The target is the toxin HicA: MRLPSLKPKNVVVILKKAGFVEMRQSGSHLTLTNKAKKKVTVVPLHGKEIKRGLFMAIVKQSGLTTKEFIKLI

The starting binder is a nanobody, numbered sequentially along its chain: QVQLQESGGGLVQAGGSLRLSCAASGRTFSIDVVGWFRQAPGKEREFVAAVDWESGDAYNADSVKGRFTISRDNAKNTVSLQMNSLKPEDTAVYYCAALALDRSTDSPSIYWGQGTQVTVSS

A model of the two together, with the target as the first chain:
Amino acid sequence: MRLPSLKPKNVVVILKKAGFVEMRQSGSHLTLTNKAKKKVTVVPLHGKEIKRGLFMAIVKQSGLTTKEFIKLI
Amino acid sequence: QVQLQESGGGLVQAGGSLRLSCAASGRTFSIDVVGWFRQAPGKEREFVAAVDWESGDAYNADSVKGRFTISRDNAKNTVSLQMNSLKPEDTAVYYCAALALDRSTDSPSIYWGQGTQVTVSS
Repeated sequence: MRLPSLKPKNVVVILKKAGFVEMRQSGSHLTLTNKAKKKVTVVPLHGKEIKRGLFMAIVKQSGLTTKEFIKLI
Repeated sequence: QVQLQESGGGLVQAGGSLRLSCAASGRTFSIDVVGWFRQAPGKEREFVAAVDWESGDAYNADSVKGRFTISRDNAKNTVSLQMNSLKPEDTAVYYCAALALDRSTDSPSIYWGQGTQVTVSS
């Protein structure tokens, strides 16, 4: 079974499961914060699929590892 | 495309052990992380364990810490879940899932296996 490639909406949902809340949106960029972890990350909302480099940057900026990310899918 | 196939499920008495295996196949991917999940009847899917493909570093859910061990074999593209000290509440369909990069599109995707039944009798 295969899911489609990750889109910005999917990444935002998973970040919210990790305790992030939306802080503000500037144009097509959504800023999310997790005050308990003292982390901020930004997800560009435009586009179809998130490329590997951008995905890894978003996850790193959030303070999650990919293992922590996968547990929330 | 990544294809995942679980094996090793079955019926076991409480206190017993099982070893699940997840074989990954496909040619245009690189695996980042593989995880195991389980779903019992009437319950939501629950995370069990995950392993980072490159480093072999593992992360287990609290409910299985000390009892389950996840490991991977890069050469065979397989991940195993060793389940010890099994309890009736471990009864579920177990699924493996992979976060993998499709090399042709440079985009990450999540892939799921079909599941394997584990039943623990008292």

All structures and binding outcomes here were predicted by computer rather than measured.

Under the Asp32→Leu swap in CDR1, interaction with the target was predicted to be favoured. The starting design had no reliable placement on HicA, whereas this one settled with Leu32 grazing the target's Phe55, Met56 and Thr66. Removing a charge beside this largely nonpolar patch may have mattered more than the light contact itself. This design became the current lead.

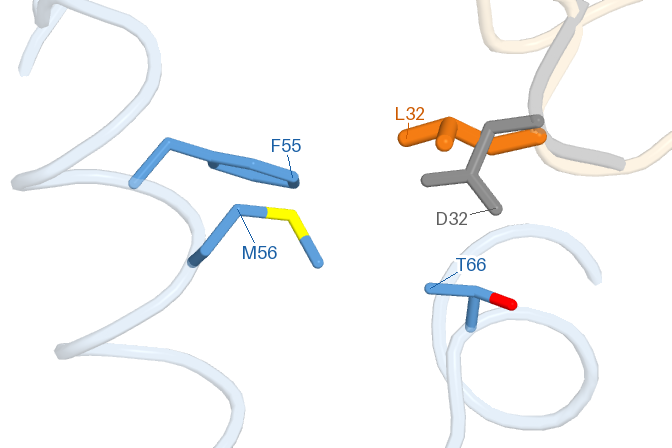
Asp32→Leu is shown near HicA's Phe55, Met56 and Thr66, with the old side chain gray, the new one orange and target residues blue. Only one of the repeated predictions is pictured each time, with dashes for its possible hydrogen bonds; the discussion ignores those that don't recur across predictions.

Carrying Ala98→Leu in CDR3, the binder was predicted to bind like the current lead. The alanine had just reached the target's Ile70, and the leucine made no consistent contact with HicA. The added bulk apparently found nothing to grip, and the swap was not kept.

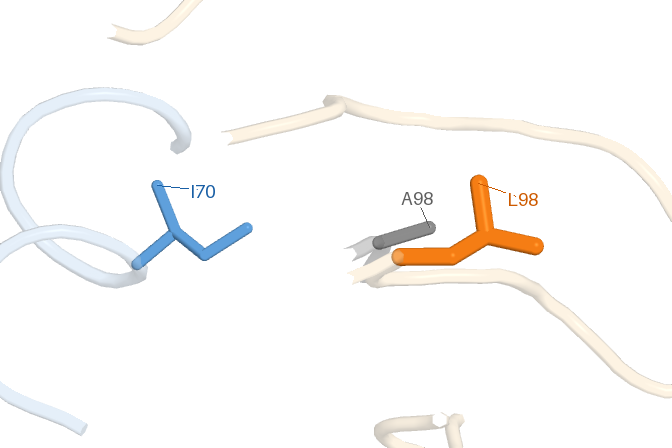
Ala98→Leu is shown with HicA's Ile70.

Under Ile110→Arg in CDR3, predicted binding was far worse. The isoleucine had packed against the target's Leu6 and Ile73, and with arginine the model could no longer place the binder reliably. A charged group is costly to bury between aliphatic side chains, which probably explains the loss. Ile110 stayed.

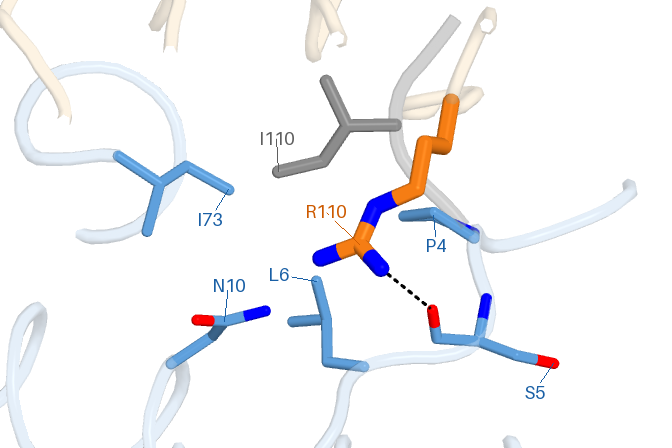
Ile110→Arg is shown with HicA's Pro4, Ser5, Leu6, Asn10 and Ile73.

With the Thr105→Arg variant in CDR3, interaction with the target was predicted to be essentially unaffected. The arginine preserved the threonine's backbone hydrogen bond to the target's Lys51 and added a salt bridge to its Glu49. Surface salt bridges often earn little, because both partners give up water and freedom of movement to form them. That may have happened here, and the lead kept Thr105.

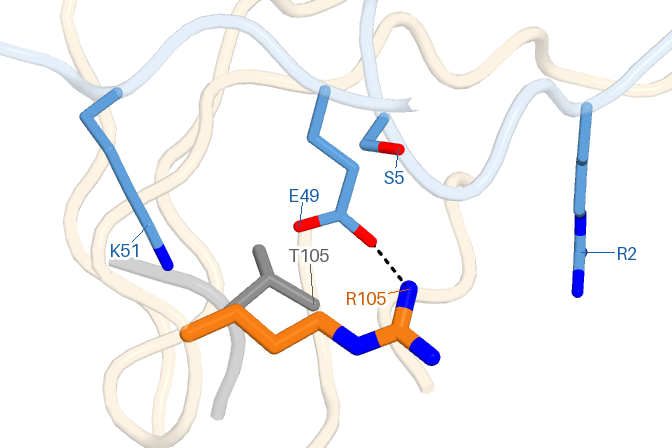
Thr105→Arg is shown with HicA's Arg2, Ser5, Glu49 and Lys51.

Bearing Tyr59→Phe in CDR2, the binder was expected to bind about as well as the current lead. Both rings lay against the target's Lys67 and Lys71, but only tyrosine hydrogen-bonded to Lys71. The hydroxyl therefore seemed dispensable, although removing it offered no advantage and Tyr59 remained.

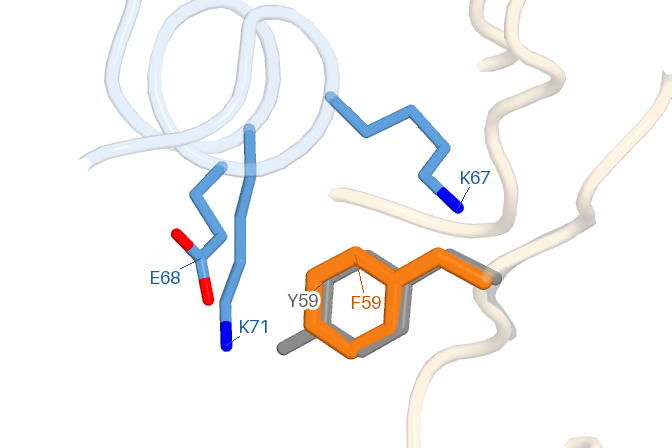
Tyr59→Phe is shown with HicA's Lys67, Glu68 and Lys71.

Under Leu99→Tyr in CDR3, modelled binding was much worse. Leu99 had rested against the target's Phe55, while the tyrosine design had no dependable pose. An aromatic partner might look attractive for a phenylalanine, but the longer, rigid side chain probably did not fit the space. The swap was discarded.

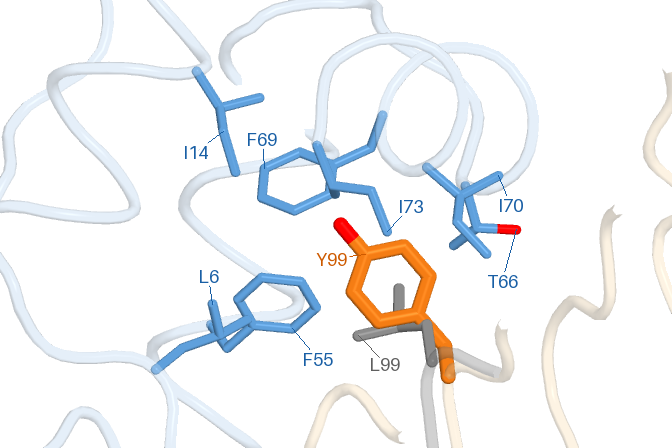
Leu99→Tyr is laid onto the earlier design's pose, with HicA's Leu6, Phe55, Phe69 and Ile70 among the residues drawn.

Under the Val33→Leu/Ala98→Arg variant, spanning CDR1 and CDR3, interaction was predicted to be strongly disfavoured. Val33 had packed against the target's Thr66, Lys67 and Ile70, with Ala98 lightly touching Ile70, and the new design could not be placed with confidence. Leucine may have crowded a snug site, or arginine may have brought charge too near a nonpolar one. The effects could not be separated, and neither swap was kept.

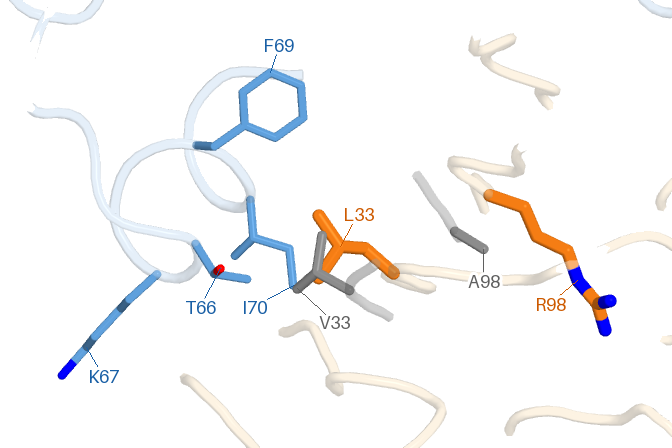
Val33→Leu/Ala98→Arg is shown with HicA's Thr66, Lys67, Phe69 and Ile70.

Carrying Leu99→Trp, the binder was predicted to bind far worse than the current lead. The leucine's contact with the target's Phe55 again gave way to an uncertain pose. Tryptophan is largely hydrophobic, so its result alongside tyrosine's suggested a limit on size or shape. Leu99 was retained.

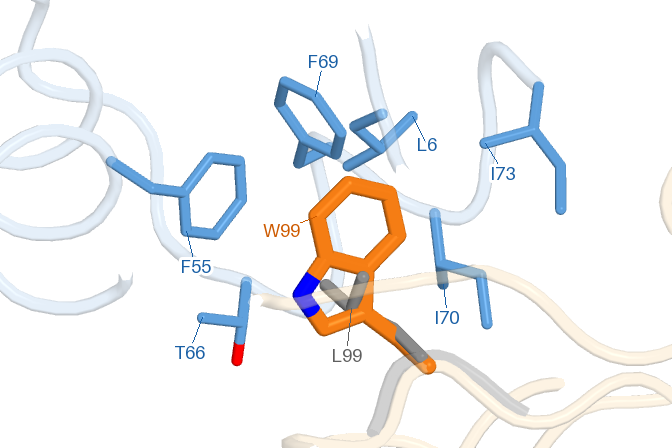
Leu99→Trp is laid onto the earlier design's pose, with HicA's Leu6, Phe55, Thr66, Phe69, Ile70 and Ile73.

Under Ile110→Lys, computed binding fell sharply. As with arginine, no trustworthy pose remained once the isoleucine against the target's Leu6 and Ile73 was gone. Both long, positive replacements pointed to a need for nonpolar packing here, and the lead was unchanged.

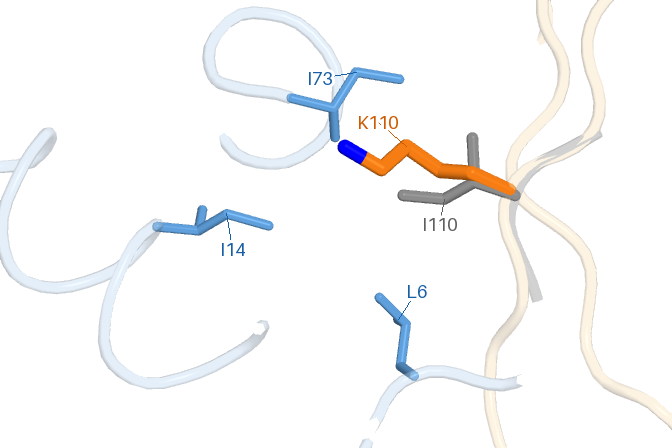
Ile110→Lys is laid onto the earlier design's pose, with HicA's Leu6, Ile14 and Ile73.

With the Ala97→Tyr variant in CDR3, interaction was predicted to be disfavoured. The alanine had only brushed the target's Ile70 and Ile73, and the tyrosine left the binder's position uncertain. A light contact need not mean there is room to spare, and the ring was probably too large. Ala97 stayed.

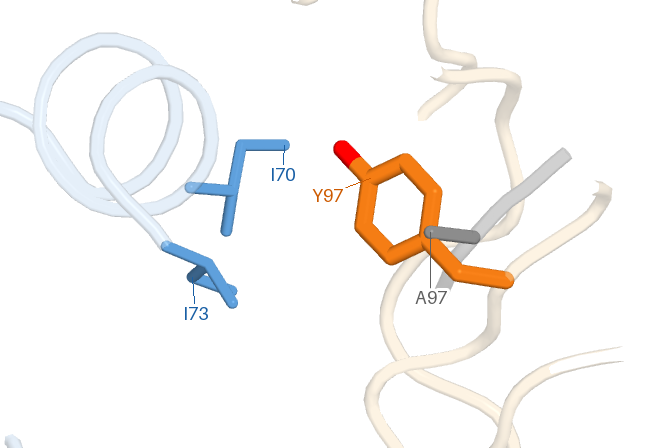
Ala97→Tyr is shown with HicA's Ile70 and Ile73.

Bearing Asp106→Gly/Ser107→Tyr in CDR3, the binder was expected to bind worse than the current lead. Asp106 had formed a backbone-to-backbone hydrogen bond with the target's Arg52, and Ser107 had hydrogen-bonded to its Glu49. The variant yielded no reliable pose. Glycine can make the same backbone bond but may have loosened the loop, though this design could not show which swap was responsible. Both were dropped.

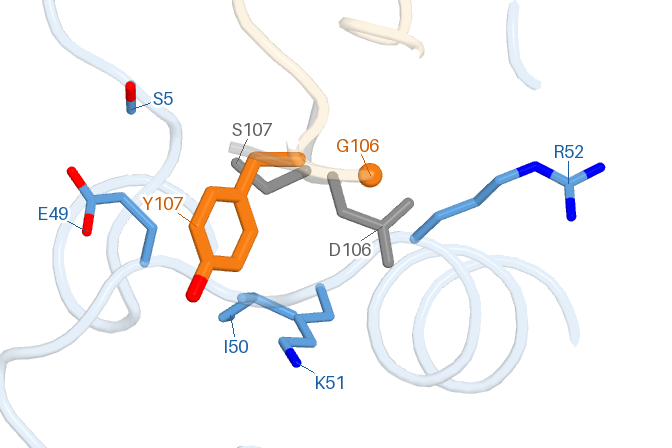
Asp106→Gly/Ser107→Tyr is shown with HicA's Ser5, Glu49, Ile50, Lys51 and Arg52.

Under Val51→Leu in CDR2, predicted binding was about the same. Either side chain made only glancing contact with the target's Lys67, so the extra carbon seemed to have little to act on. The lead kept valine.

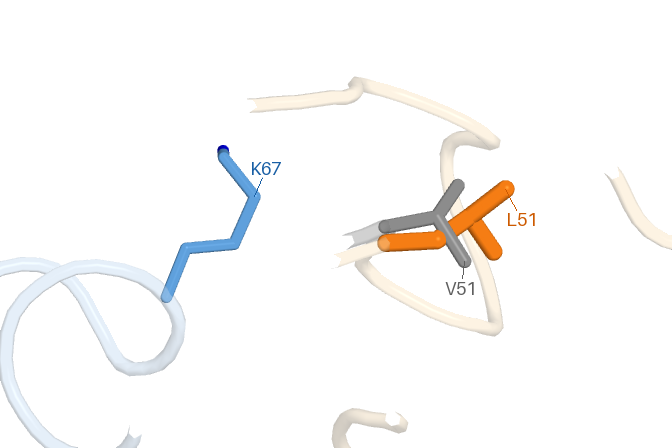
Val51→Leu is shown with HicA's Lys67.

Under the Gly35→Leu variant in CDR1, interaction was predicted to be heavily disfavoured. The glycine had sat just within reach of the target's Ile70, and with leucine the complex had no convincing arrangement. Having no side chain there probably left room for Ile70 to nestle against the nanobody. Gly35 was preserved.

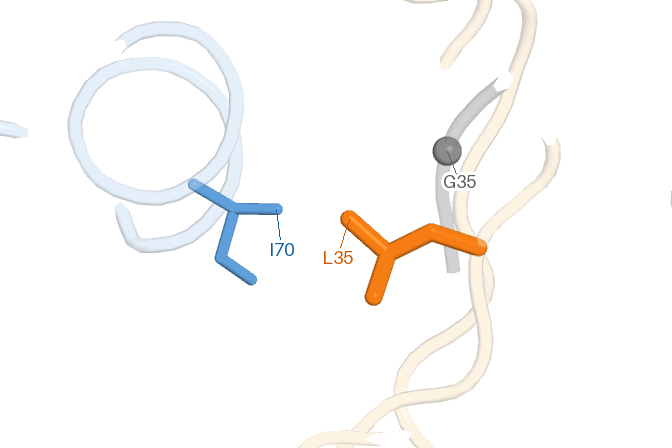
Gly35→Leu is shown with HicA's Ile70.

Carrying Leu101→Asn in CDR3, the binder was predicted to bind better than the current lead. Both residues packed against the target's Arg52, and the binder's Pro108 now did so too. A polar amide may be a better neighbour than leucine for a charged guanidinium group, or the loop may simply have settled differently. This design became the current lead.

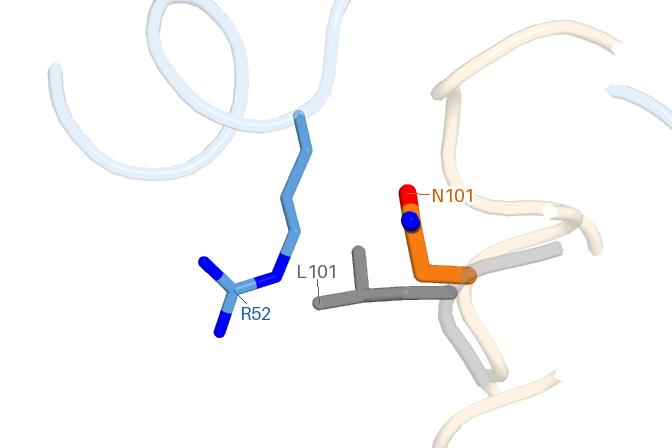
Leu101→Asn is shown with HicA's Arg52.

Under Ser107→Tyr/Pro108→Val in CDR3, modelled binding was better. Ser107 had lain against the target's Glu49, and the tyrosine extended that packing to Lys51. Val108 kept the proline's backbone hydrogen bond with the target's Leu6 and its packing on Arg52 and Phe55. It no longer packed on Leu6, but added a backbone bond with the target's Ile50, plausibly because valine has the amide hydrogen that proline lacks.

Elsewhere, the binder's Leu32 now packed on HicA's Arg52 and Phe55, and its Phe37 on Ile70, while its Thr105 lost the backbone bond to Lys51. Neither swap could be credited alone, although tyrosine's acceptance here cast more suspicion on Asp106→Gly in the earlier pair. Both swaps entered the current lead.

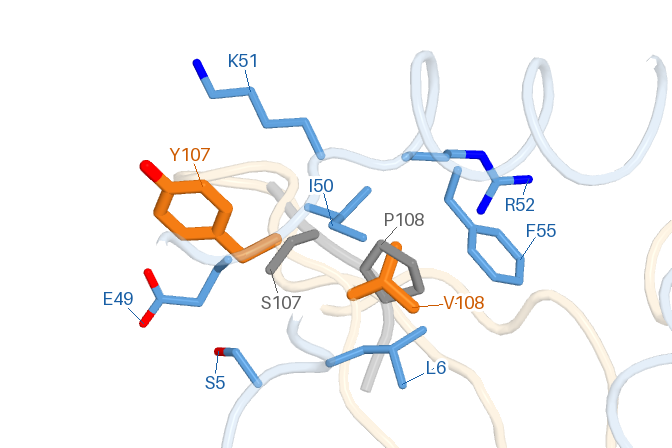
Ser107→Tyr/Pro108→Val is shown with HicA's Leu6, Glu49, Ile50, Lys51, Arg52 and Phe55 among the residues drawn.

With the Ala97→Arg variant, interaction was predicted to be disfavoured. Where alanine had skimmed the target's Ile70 and Ile73, arginine hydrogen-bonded to their backbones and packed on Ile73. The binder's Phe47 and Ala50 also gained packing on Ile70, and its Tyr59 on Thr66. However, its Leu32 lost HicA's Phe55, and its Val33 lost Thr66 and Lys67. The larger residue seemed to shift the binder at the expense of CDR1, consistent with tyrosine also being too bulky here. The swap was set aside.

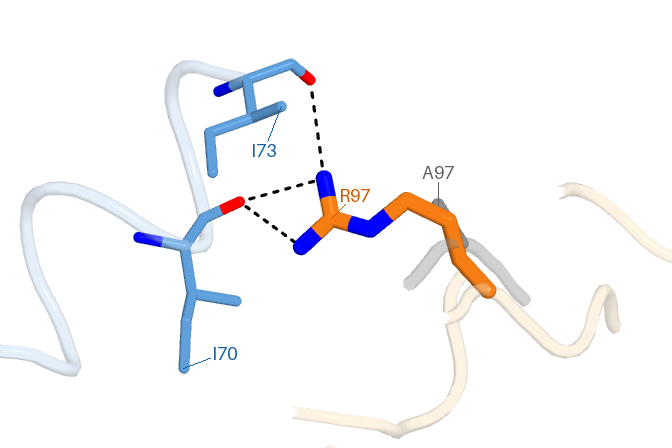
Ala97→Arg is shown with HicA's Ile70 and Ile73.

Carrying Ser109→Gly in CDR3, the binder was expected to bind better than the current lead. The serine had lightly touched the target from Leu3 to Leu6, and the glycine did likewise from Pro4 to Leu6. These contacts did not explain the gain, though glycine's flexibility may have eased the backbone pairing on either side. The swap was kept.

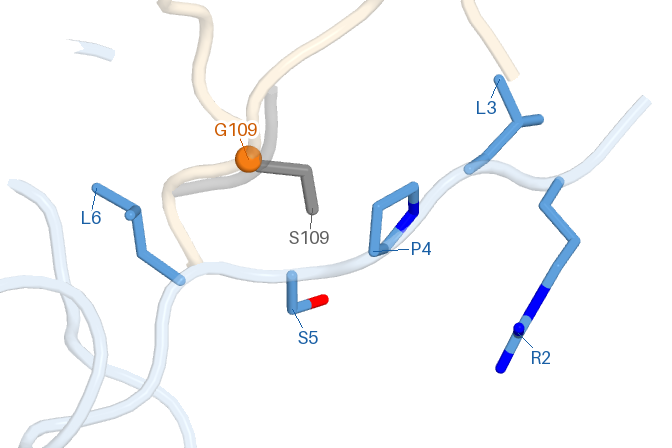
Ser109→Gly is shown with HicA's Arg2, Leu3, Pro4, Ser5 and Leu6.

The best design overall combined Asp32→Leu/Leu101→Asn/Ser107→Tyr/Pro108→Val/Ser109→Gly, and had a confidently modelled interface and far better predicted binding than the start: QVQLQESGGGLVQAGGSLRLSCAASGRTFSILVVGWFRQAPGKEREFVAAVDWESGDAYNADSVKGRFTISRDNAKNTVSLQMNSLKPEDTAVYYCAALANDRSTDYVGIYWGQGTQVTVSS

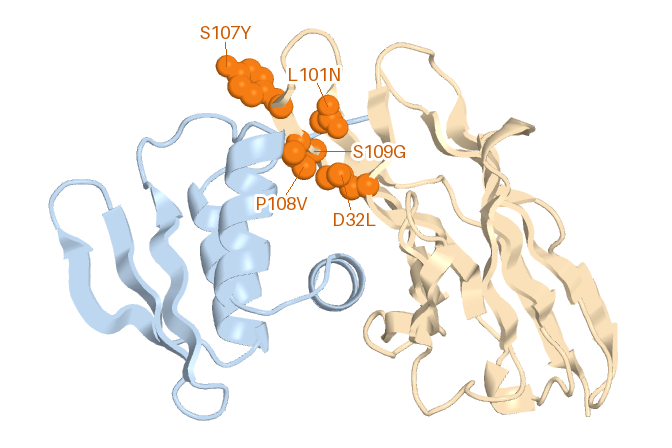
The whole final complex is shown with HicA pale blue, the binder pale orange and the side chains that differ from the start as orange spheres.

Against HicA, the predictions favour a binder that covers its nonpolar surface with closely fitting aliphatic side chains. In the final model, the binder's Leu32 met the target's Arg52 and Phe55, Val33 met Thr66, Lys67 and Ile70, Leu99 met Phe69 and Ile70, and Ile110 met Leu6 and Ile73. The framework's Phe37, Phe47 and Trp112, never varied, extended this cover across the target's Ile70, Lys71 and Ile73.

They also favour a CDR3 that pairs with the target's backbone, as the binder's Asp106 did with Arg52, Val108 with Leu6 and Ile50, and Ile110 with Pro4, aided perhaps by glycine at 109. Near charged target residues, the preferred design used polar or aromatic groups: Asn101 hydrogen-bonded to Arg52, Tyr107 lay on Glu49 and Lys51, and Tyr59, where phenylalanine served about as well, lay on Lys67 and Lys71.

The predictions argue against aspartate at binder position 32, positive charge at 110, large aromatic rings at 99, and bulk at 35 or 97. New salt bridges and hydrogen bonds were no guarantee of a predicted gain, especially when they came at the cost of existing packing.